The target is a pyridoxamine 5'-phosphate oxidase N-terminal domain-containing protein from Gammaproteobacteria.

Target sequence: MRNFYSENQLRIQKLNGSERIAKQLEDTRLMIEFNDDVAQIVNSSLFFFIATSSGDRNLECSYKGGNEGFVRVMSDNELAFANYDGNGMYKTLGNIDENPEVALLFIQFNGDKRRIRINGRARISTDKEITQHFPKAESVIIVEAEFIFPNCPRHIHTMRFEENSIYSPTEGYTPPEPYWKSKPDLAPYVKKR

Starting 63-residue minibinder: GLDEEILRRQLKDPWTLAFMKRQAEKKLAAARAAGKRVSDDPLEDFKRTGTAEAWERFMRSLQ

In silico complex, binder last:
Amino acid sequence: MRNFYSENQLRIQKLNGSERIAKQLEDTRLMIEFNDDVAQIVNSSLFFFIATSSGDRNLECSYKGGNEGFVRVMSDNELAFANYDGNGMYKTLGNIDENPEVALLFIQFNGDKRRIRINGRARISTDKEITQHFPKAESVIIVEAEFIFPNCPRHIHTMRFEENSIYSPTEGYTPPEPYWKSKPDLAPYVKKR
Amino acid sequence: GLDEEILRRQLKDPWTLAFMKRQAEKKLAAARAAGKRVSDDPLEDFKRTGTAEAWERFMRSLQ
Repeated sequence: MRNFYSENQLRIQKLNGSERIAKQLEDTRLMIEFNDDVAQIVNSSLFFFIATSSGDRNLECSYKGGNEGFVRVMSDNELAFANYDGNGMYKTLGNIDENPEVALLFIQFNGDKRRIRINGRARISTDKEITQHFPKAESVIIVEAEFIFPNCPRHIHTMRFEENSIYSPTEGYTPPEPYWKSKPDLAPYVKKR
Repeated sequence: GLDEEILRRQLKDPWTLAFMKRQAEKKLAAARAAGKRVSDDPLEDFKRTGTAEAWERFMRSLQ
């Protein structure tokens, strides 16, 4: 298993006098498999953020959203999420295909205000045994978790959930076309179905 | 504990159900390793029914 802290992260901890608390957090909060509590957070999430990088270490950070169940724990150490039709840029998928290392952030802005971070390795699947669980998804991204850990909610602002996006796919529901596809400068180039 | 209403919806997903059955087995094993005297019946009920109510009864049996 890789070290949870890099050498330079450890050096910075020492410079700031936090190495003992950092070690305690690692010893008591770090997981390598999902438990039921974290799994419920993942499975109930309507969004999360994913960080990816190219082979040249160019970083991307992306919001991923959907209805409940678009992201789910798949096994003791894997989660899966739907890759829905997007704008055709494919920055996240292109990065994953080249460099499978990813970081995910699940965050709740109300209730218990949980914040869960996952570091792991992603792969892209079109296997029907997997994709059948994600209606309308073009593919499914599977993340094998290496590190699963919480962070302090202290600076999480309180926000109220209002409603799901009307663009989120659900079985038996075809979302409307997004407005941007009809803009005159983009419409001629939008992929026909 | 887990939110029961959310759990009820999520146990309809085969992956979640399988995962929760494995979690229940791990929790029972851990309770027994800690010296607790716990019946198999609540675990077997949850494995048979797969319901949020059976999960909650199982979790109470570990206390």

The site spans a helix running through target Asp36, Gln40 and Ser44, acidic loop residues such as Glu33, Glu68 and Asp76, and a hydrophobic patch around Met74, Ile130 and Phe134. Every structure here, and every gain, loss or tie, is computed rather than measured.

Each candidate is compared with the working design, the best so far. Mutations are always in the binder.

## Candidate 1

Problem: Is Lys36→Arg + Pro42→Glu a gain or a loss for binding?

Solution: Seemingly neither; the prediction is a wash. Binder positions 36, in a loop, and 42, in helix 3, have no lasting contact with the target before or after. The starting design stays.

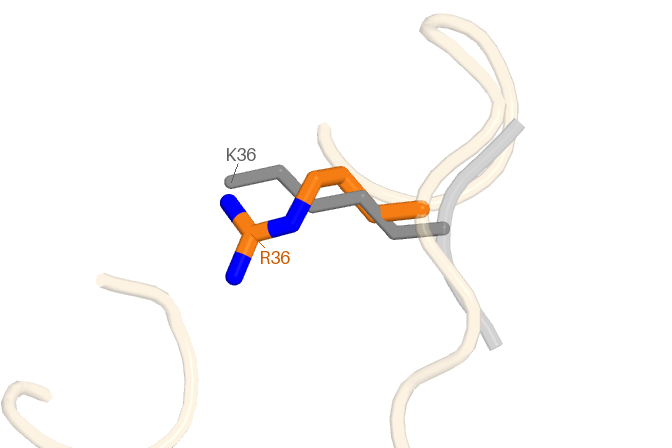
Lys36→Arg, with no target residue near enough to draw; close-ups show old side chains in gray, new ones in orange and target residues in blue. Here and below, any dashes link polar atoms that lie close in one sampled model; the discussion ignores those that don't recur across predictions.

## Candidate 2

Problem: Does Lys27→His + Arg37→Asn make the complex less stable?

Solution: No, predicted stability is about the same. On helix 2, Lys27's salt bridge to target Asp36 becomes a hydrogen bond from histidine, plausibly an even trade. Loop position 37 stays clear of the target. Neither mutation is adopted here.

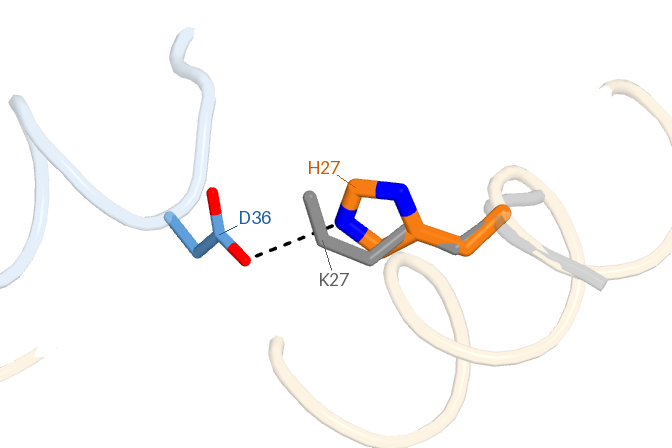
Lys27→His beside target Asp36.

## Candidate 3

Problem: Does Asp3→Asn + Arg22→Lys improve complementarity at the interface?

Solution: No, predicted binding worsens. Loop residue Asp3 makes a backbone hydrogen bond to target Gln40, which Asn3 only grazes. On helix 2, Lys22 preserves arginine's salt bridge to target Asp76, and binder Phe19 picks up target Ser75. The lost hydrogen bond is the more visible suspect.

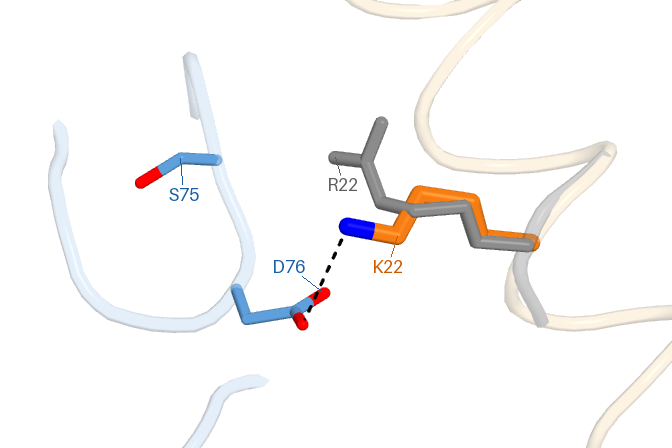
Arg22→Lys with target Ser75 and Asp76.

## Candidate 4

Problem: Does Leu2→Lys + Phe19→Met give a stronger binder, a weaker one, or no change?

Solution: A weaker binder is predicted, in a different pose. Loop residue Leu2 rests against target Asp36 and Gln40, while Lys2 finds no stable partner. Helix 2's Phe19 nestles among target Phe34, Asn35, Ala39, Val73 and Asp76, but Met19 meets Met74 instead. A flexible chain may not hold the place of a broad ring.

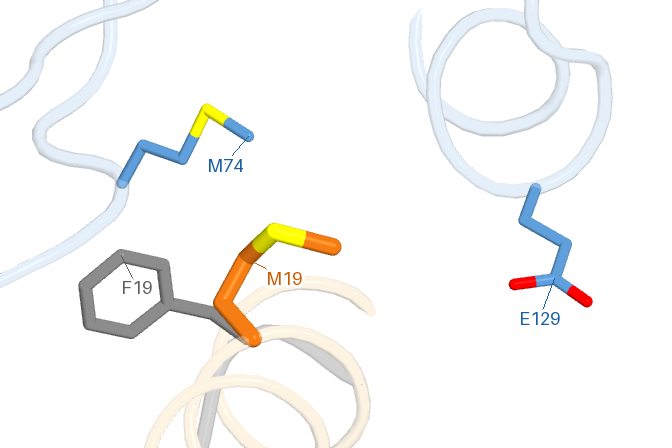
Phe19→Met with target Met74 and Glu129, the old binder laid onto the new pose.

## Candidate 5

Problem: Any binding benefit from Phe19→Lys + Lys27→Arg?

Solution: None. It is a large predicted liability, with no reliable placement of the binder. Arg27 retains the charge that suits target Asp36, so suspicion falls on Lys19, which would bring a charge into the partly hydrophobic pocket that the ring fills.

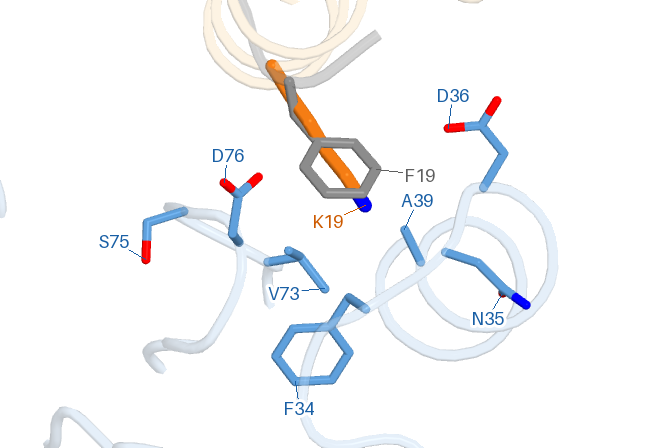
Phe19→Lys among target Phe34, Asn35, Asp36, Ala39, Val73, Ser75 and Asp76.

## Candidate 6

Problem: Is binding up, down or flat after Leu2→Glu + Trp55→Glu?

Solution: Sharply down in the prediction, and the pose becomes uncertain. Leu2 and helix 4's Trp55 both lie against target Asp36 in the working design. Glutamates would swap that hydrophobic cover for negative charge beside an acid, so repulsion is a reasonable guess.

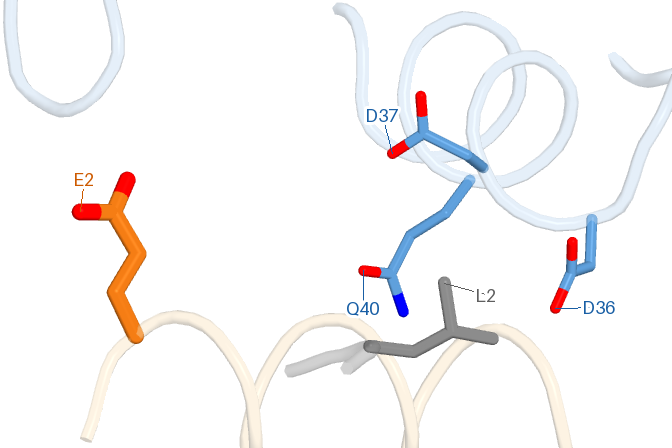
Leu2→Glu laid onto the earlier pose, near target Asp36, Asp37 and Gln40.

## Candidate 7

Problem: Would you call Asp3→Ser + Arg9→Lys a gain or a loss?

Solution: A predicted loss. Ser3 gives up the backbone hydrogen bond to target Gln40, and on helix 1, Lys9 drops arginine's salt bridge to target Glu68. Binder Trp15 also leaves target Ala80. Lysine keeps the charge but may lack the reach of arginine's forked tip.

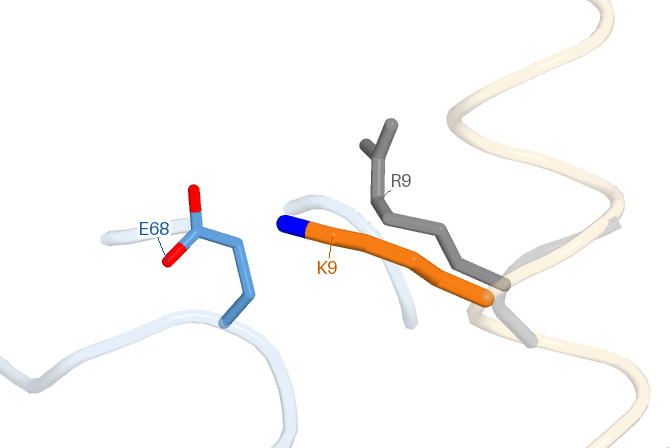
Arg9→Lys near target Glu68.

## Candidate 8

Problem: Does Gln23→Arg + Met59→Leu destabilize the association?

Solution: Yes, the modelled association becomes less stable. On helix 2, Arg23 still touches target Asn35 but trades glutamine's hydrogen bond to the Asp36 backbone for a salt bridge with that residue. Position 59, in helix 4, stays off the interface, and binder Trp15 loses target Ala80. The new charge pair may add little, since binder Lys27 already serves Asp36.

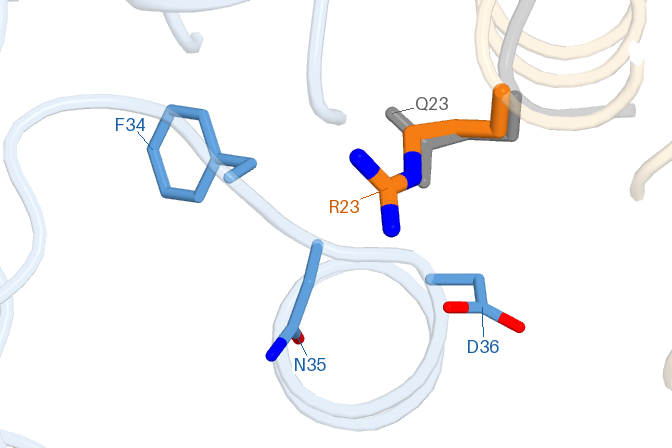
Gln23→Arg with target Phe34, Asn35 and Asp36.

## Candidate 9

Problem: Does Ile6→Leu + Thr16→Phe make for a better fit to the target?

Solution: Yes, predicted binding improves, and this becomes the working design. On helix 1, Leu6 keeps isoleucine's contact with target Gln40 and adds Ser44. On helix 2, Thr16 only brushes target Asn43, whereas Phe16 covers both Ala39 and Asn43. Binder Gln10 now hydrogen-bonds to target Gln40's side chain and backbone. Closer packing along this target helix seems to outweigh the contact that binder Asp13 and Trp15 give up with target Arg72 and Ala80, respectively.

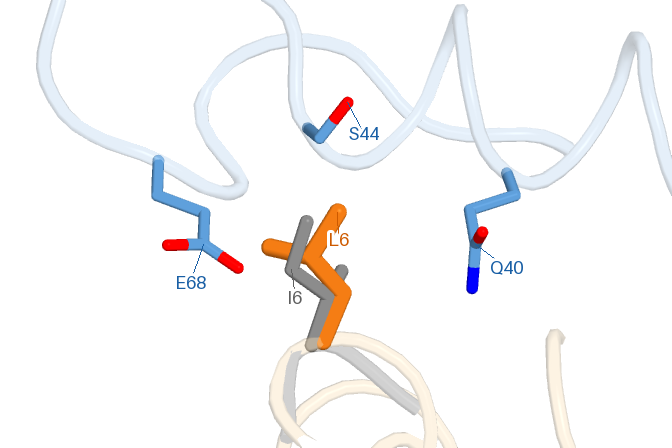
Ile6→Leu with target Gln40, Ser44 and Glu68.

## Candidate 10

Problem: Where does Leu2→Arg + Lys26→Ser belong: stronger, weaker or unchanged?

Solution: Much weaker, by prediction, with no trustworthy pose. The pair removes Leu2 from target Asp36 and Gln40, along with helix 2's salt bridges from Lys26 to target Glu33 and Asp76. Serine is too short and uncharged to replace those bridges, though either mutation could be responsible.

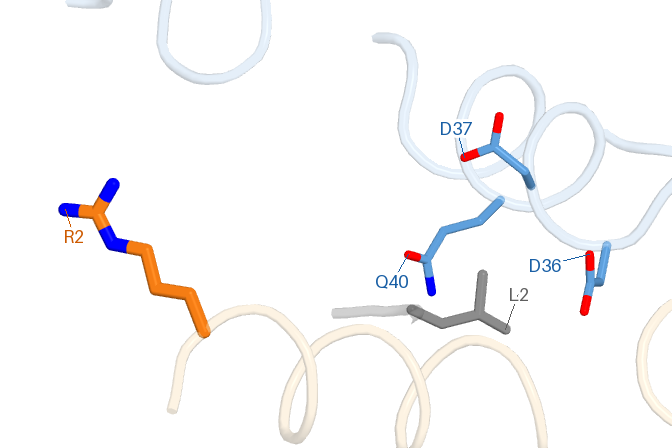
Leu2→Arg laid onto the earlier pose, near target Asp36, Asp37 and Gln40.

## Candidate 11

Problem: Is there a binding benefit to Asp3→Glu + Arg22→Lys?

Solution: No, it is a predicted liability. Glu3 loses the backbone hydrogen bond to target Gln40, and this time Lys22 scarcely reaches target Asp76. Binder Phe16 gains Gln40, but Leu6 slips off it and Leu2 leaves target Asp36. Keeping both charges does not preserve the geometry.

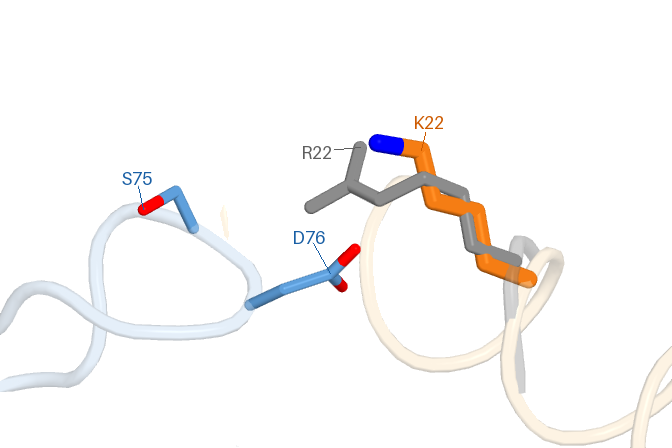
Arg22→Lys near target Ser75 and Asp76.

## Candidate 12

Problem: Does Lys27→His + Arg37→Asn send binding up, down or nowhere on the current working design?

Solution: Up, in the prediction, so both mutations are carried forward. His27 replaces the salt bridge to target Asp36 with a hydrogen bond and now also leans against it, while Asn37 makes no lasting contact. Binder Gln23 shifts from target Asn35 and the Asp36 backbone to nestle against Asp36, and binder Asp13 regains close contact with target Arg72. The same pair is neutral in candidate 2, so its value seems to depend on the background, which now includes Leu6 and Phe16.

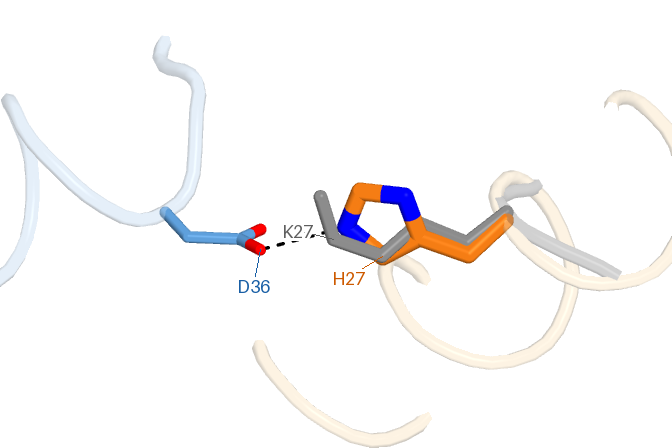
Lys27→His with target Asp36.

## Candidate 13

Problem: Is Phe16→Thr + Asp40→Thr a gain or a loss?

Solution: Seemingly a loss in predicted binding. Thr16 hydrogen-bonds to target Asn43 but leaves Ala39 uncovered, and binder position 40, in helix 3, stays out of contact. Binder Gln23 recovers its earlier contacts, while Gln10 loses its hold on target Gln40. That hold arrives and departs with Phe16, suggesting that the ring helps seat its neighbours.

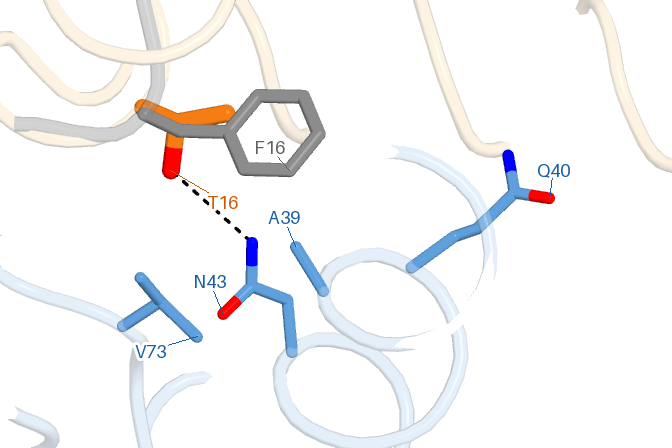
Phe16→Thr with target Ala39, Gln40, Asn43 and Val73.

## Candidate 14

Problem: Does Gln10→Gly + Gln23→Ser make the association less stable?

Solution: Yes, far less stable in the model, which cannot settle on a pose. Glycine removes the side chain that hydrogen-bonds to target Gln40 and touches Asn43, and it may loosen helix 1. Serine probably falls short of target Asp36, which Gln23 rests against.

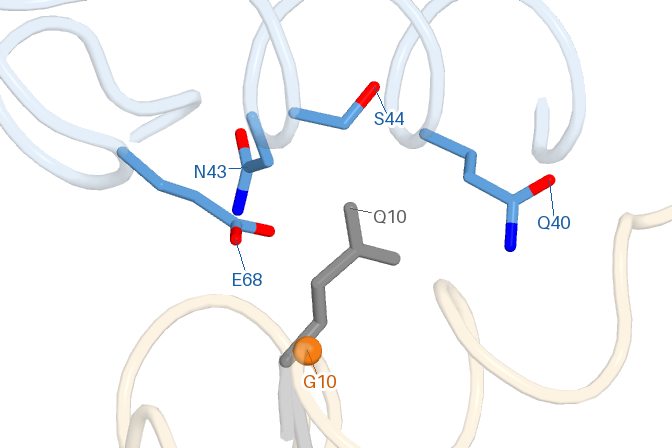
Gln10→Gly with target Gln40, Asn43, Ser44 and Glu68.

## Candidate 15

Problem: Does Glu4→Pro + Ser39→Pro improve the match with the target?

Solution: Yes, binding is predicted to improve, and both prolines join the working design. Neither position has a lasting target contact before or after, so contacts do not explain the gain. Proline restricts the backbone and might steady the start of helix 1 at position 4 or the loop at position 39.

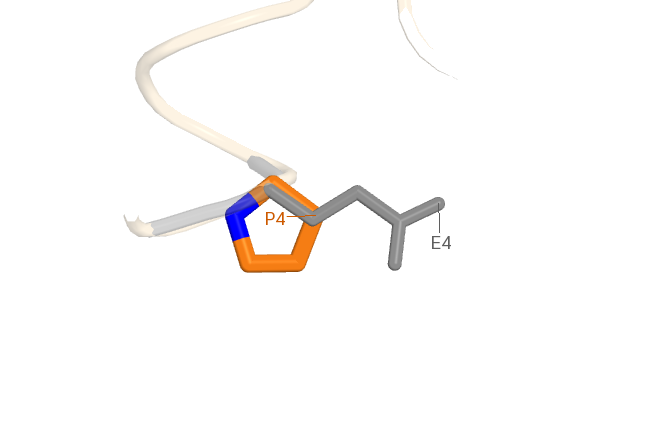
Glu4→Pro, with no target residue near enough to draw.

## Candidate 16

Problem: Is Leu2→Phe + Phe16→Ile a stronger binder, a weaker one, or the same?

Solution: A far weaker predicted binder. Phe2 keeps target Gln40 but loses Asp36, and Ile16 keeps target Asn43 but loses Ala39. Binder Asp3 and Gln10 lose their backbone hydrogen bonds with Gln40, and Leu6 lets go of it too. Fresh contacts from binder Trp15 and Gln23 do not compensate. Both replacements are hydrophobic, which suggests that shape matters.

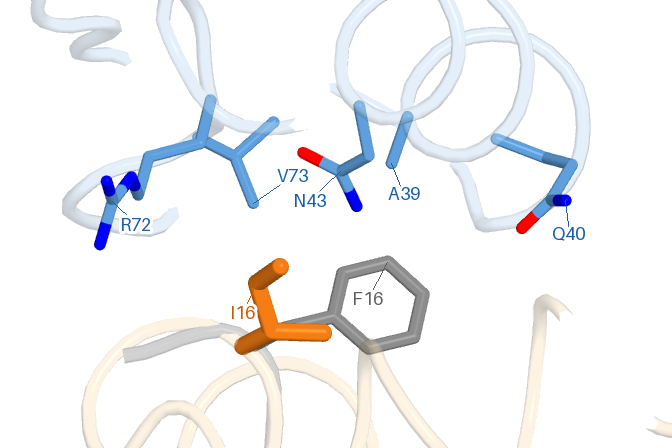
Phe16→Ile with target Ala39, Gln40, Asn43, Arg72 and Val73.

## Candidate 17

Problem: Any benefit to binding from Asp13→Ser + Phe19→Ile?

Solution: None; the predicted cost is large, and the binder's position becomes unreliable. Serine cannot replace the salt bridge from loop residue Asp13 to target Arg72. Branched isoleucine probably fills the pocket by target Phe34 and Val73 less well than a flat ring.

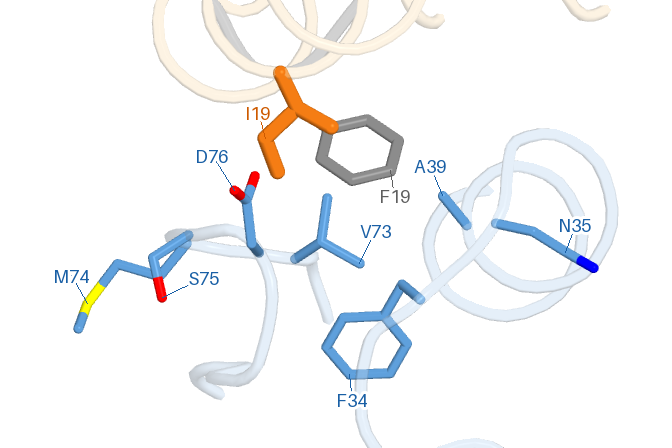
Phe19→Ile laid onto the earlier pose, among target Phe34, Asn35, Ala39, Val73, Met74, Ser75 and Asp76.

## What the target wants

The best design is candidate 15, carrying Glu4→Pro + Ile6→Leu + Thr16→Phe + Lys27→His + Arg37→Asn + Ser39→Pro. It is predicted to bind far better than the start, with a confidently modelled interface.

Final sequence: GLDPELLRRQLKDPWFLAFMKRQAEKHLAAARAAGKNVPDDPLEDFKRTGTAEAWERFMRSLQ

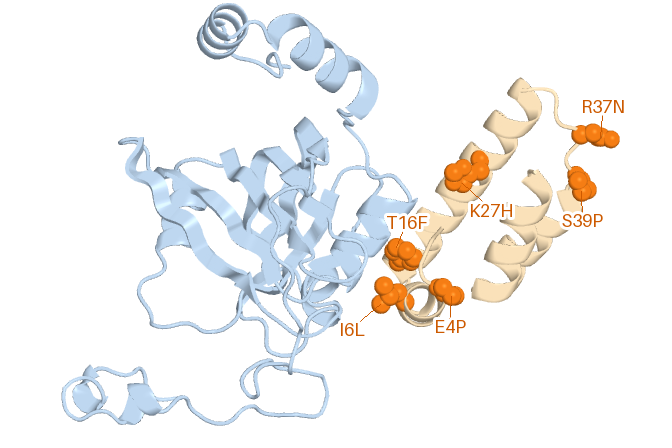
The final complex, with the target pale blue, the binder pale orange and side chains that differ from the start as orange spheres.

Mutations come in pairs throughout, so individual credit is an inference. The predictions favor an aromatic core on binder helix 2: Phe19 in the pocket by target Phe34 and Val73, and Phe16 over target Ala39 and Asn43. Binder Trp15 covers the patch around target Met74, Ile130 and Phe134, though it is never varied.

Around target Gln40, they favor the binder's Leu2 and Leu6 for packing and its Asp3 and Gln10 for hydrogen bonds. Target Asp36 is best served by neutral or polar cover from binder Gln23, His27 and Trp55. Salt bridges complete the interface, from binder Arg9 to Glu68, Asp13 to Arg72, Arg22 to Asp76, and Lys26 to Glu33 and Asp76. Away from it, the predictions favor the pair of prolines at binder positions 4 and 39.

They argue against replacing binder Leu2 or Asp3, trading either phenylalanine for a nonaromatic residue, shortening the interface glutamines, adding acids beside target Asp36, or assuming that lysine can stand in for arginine.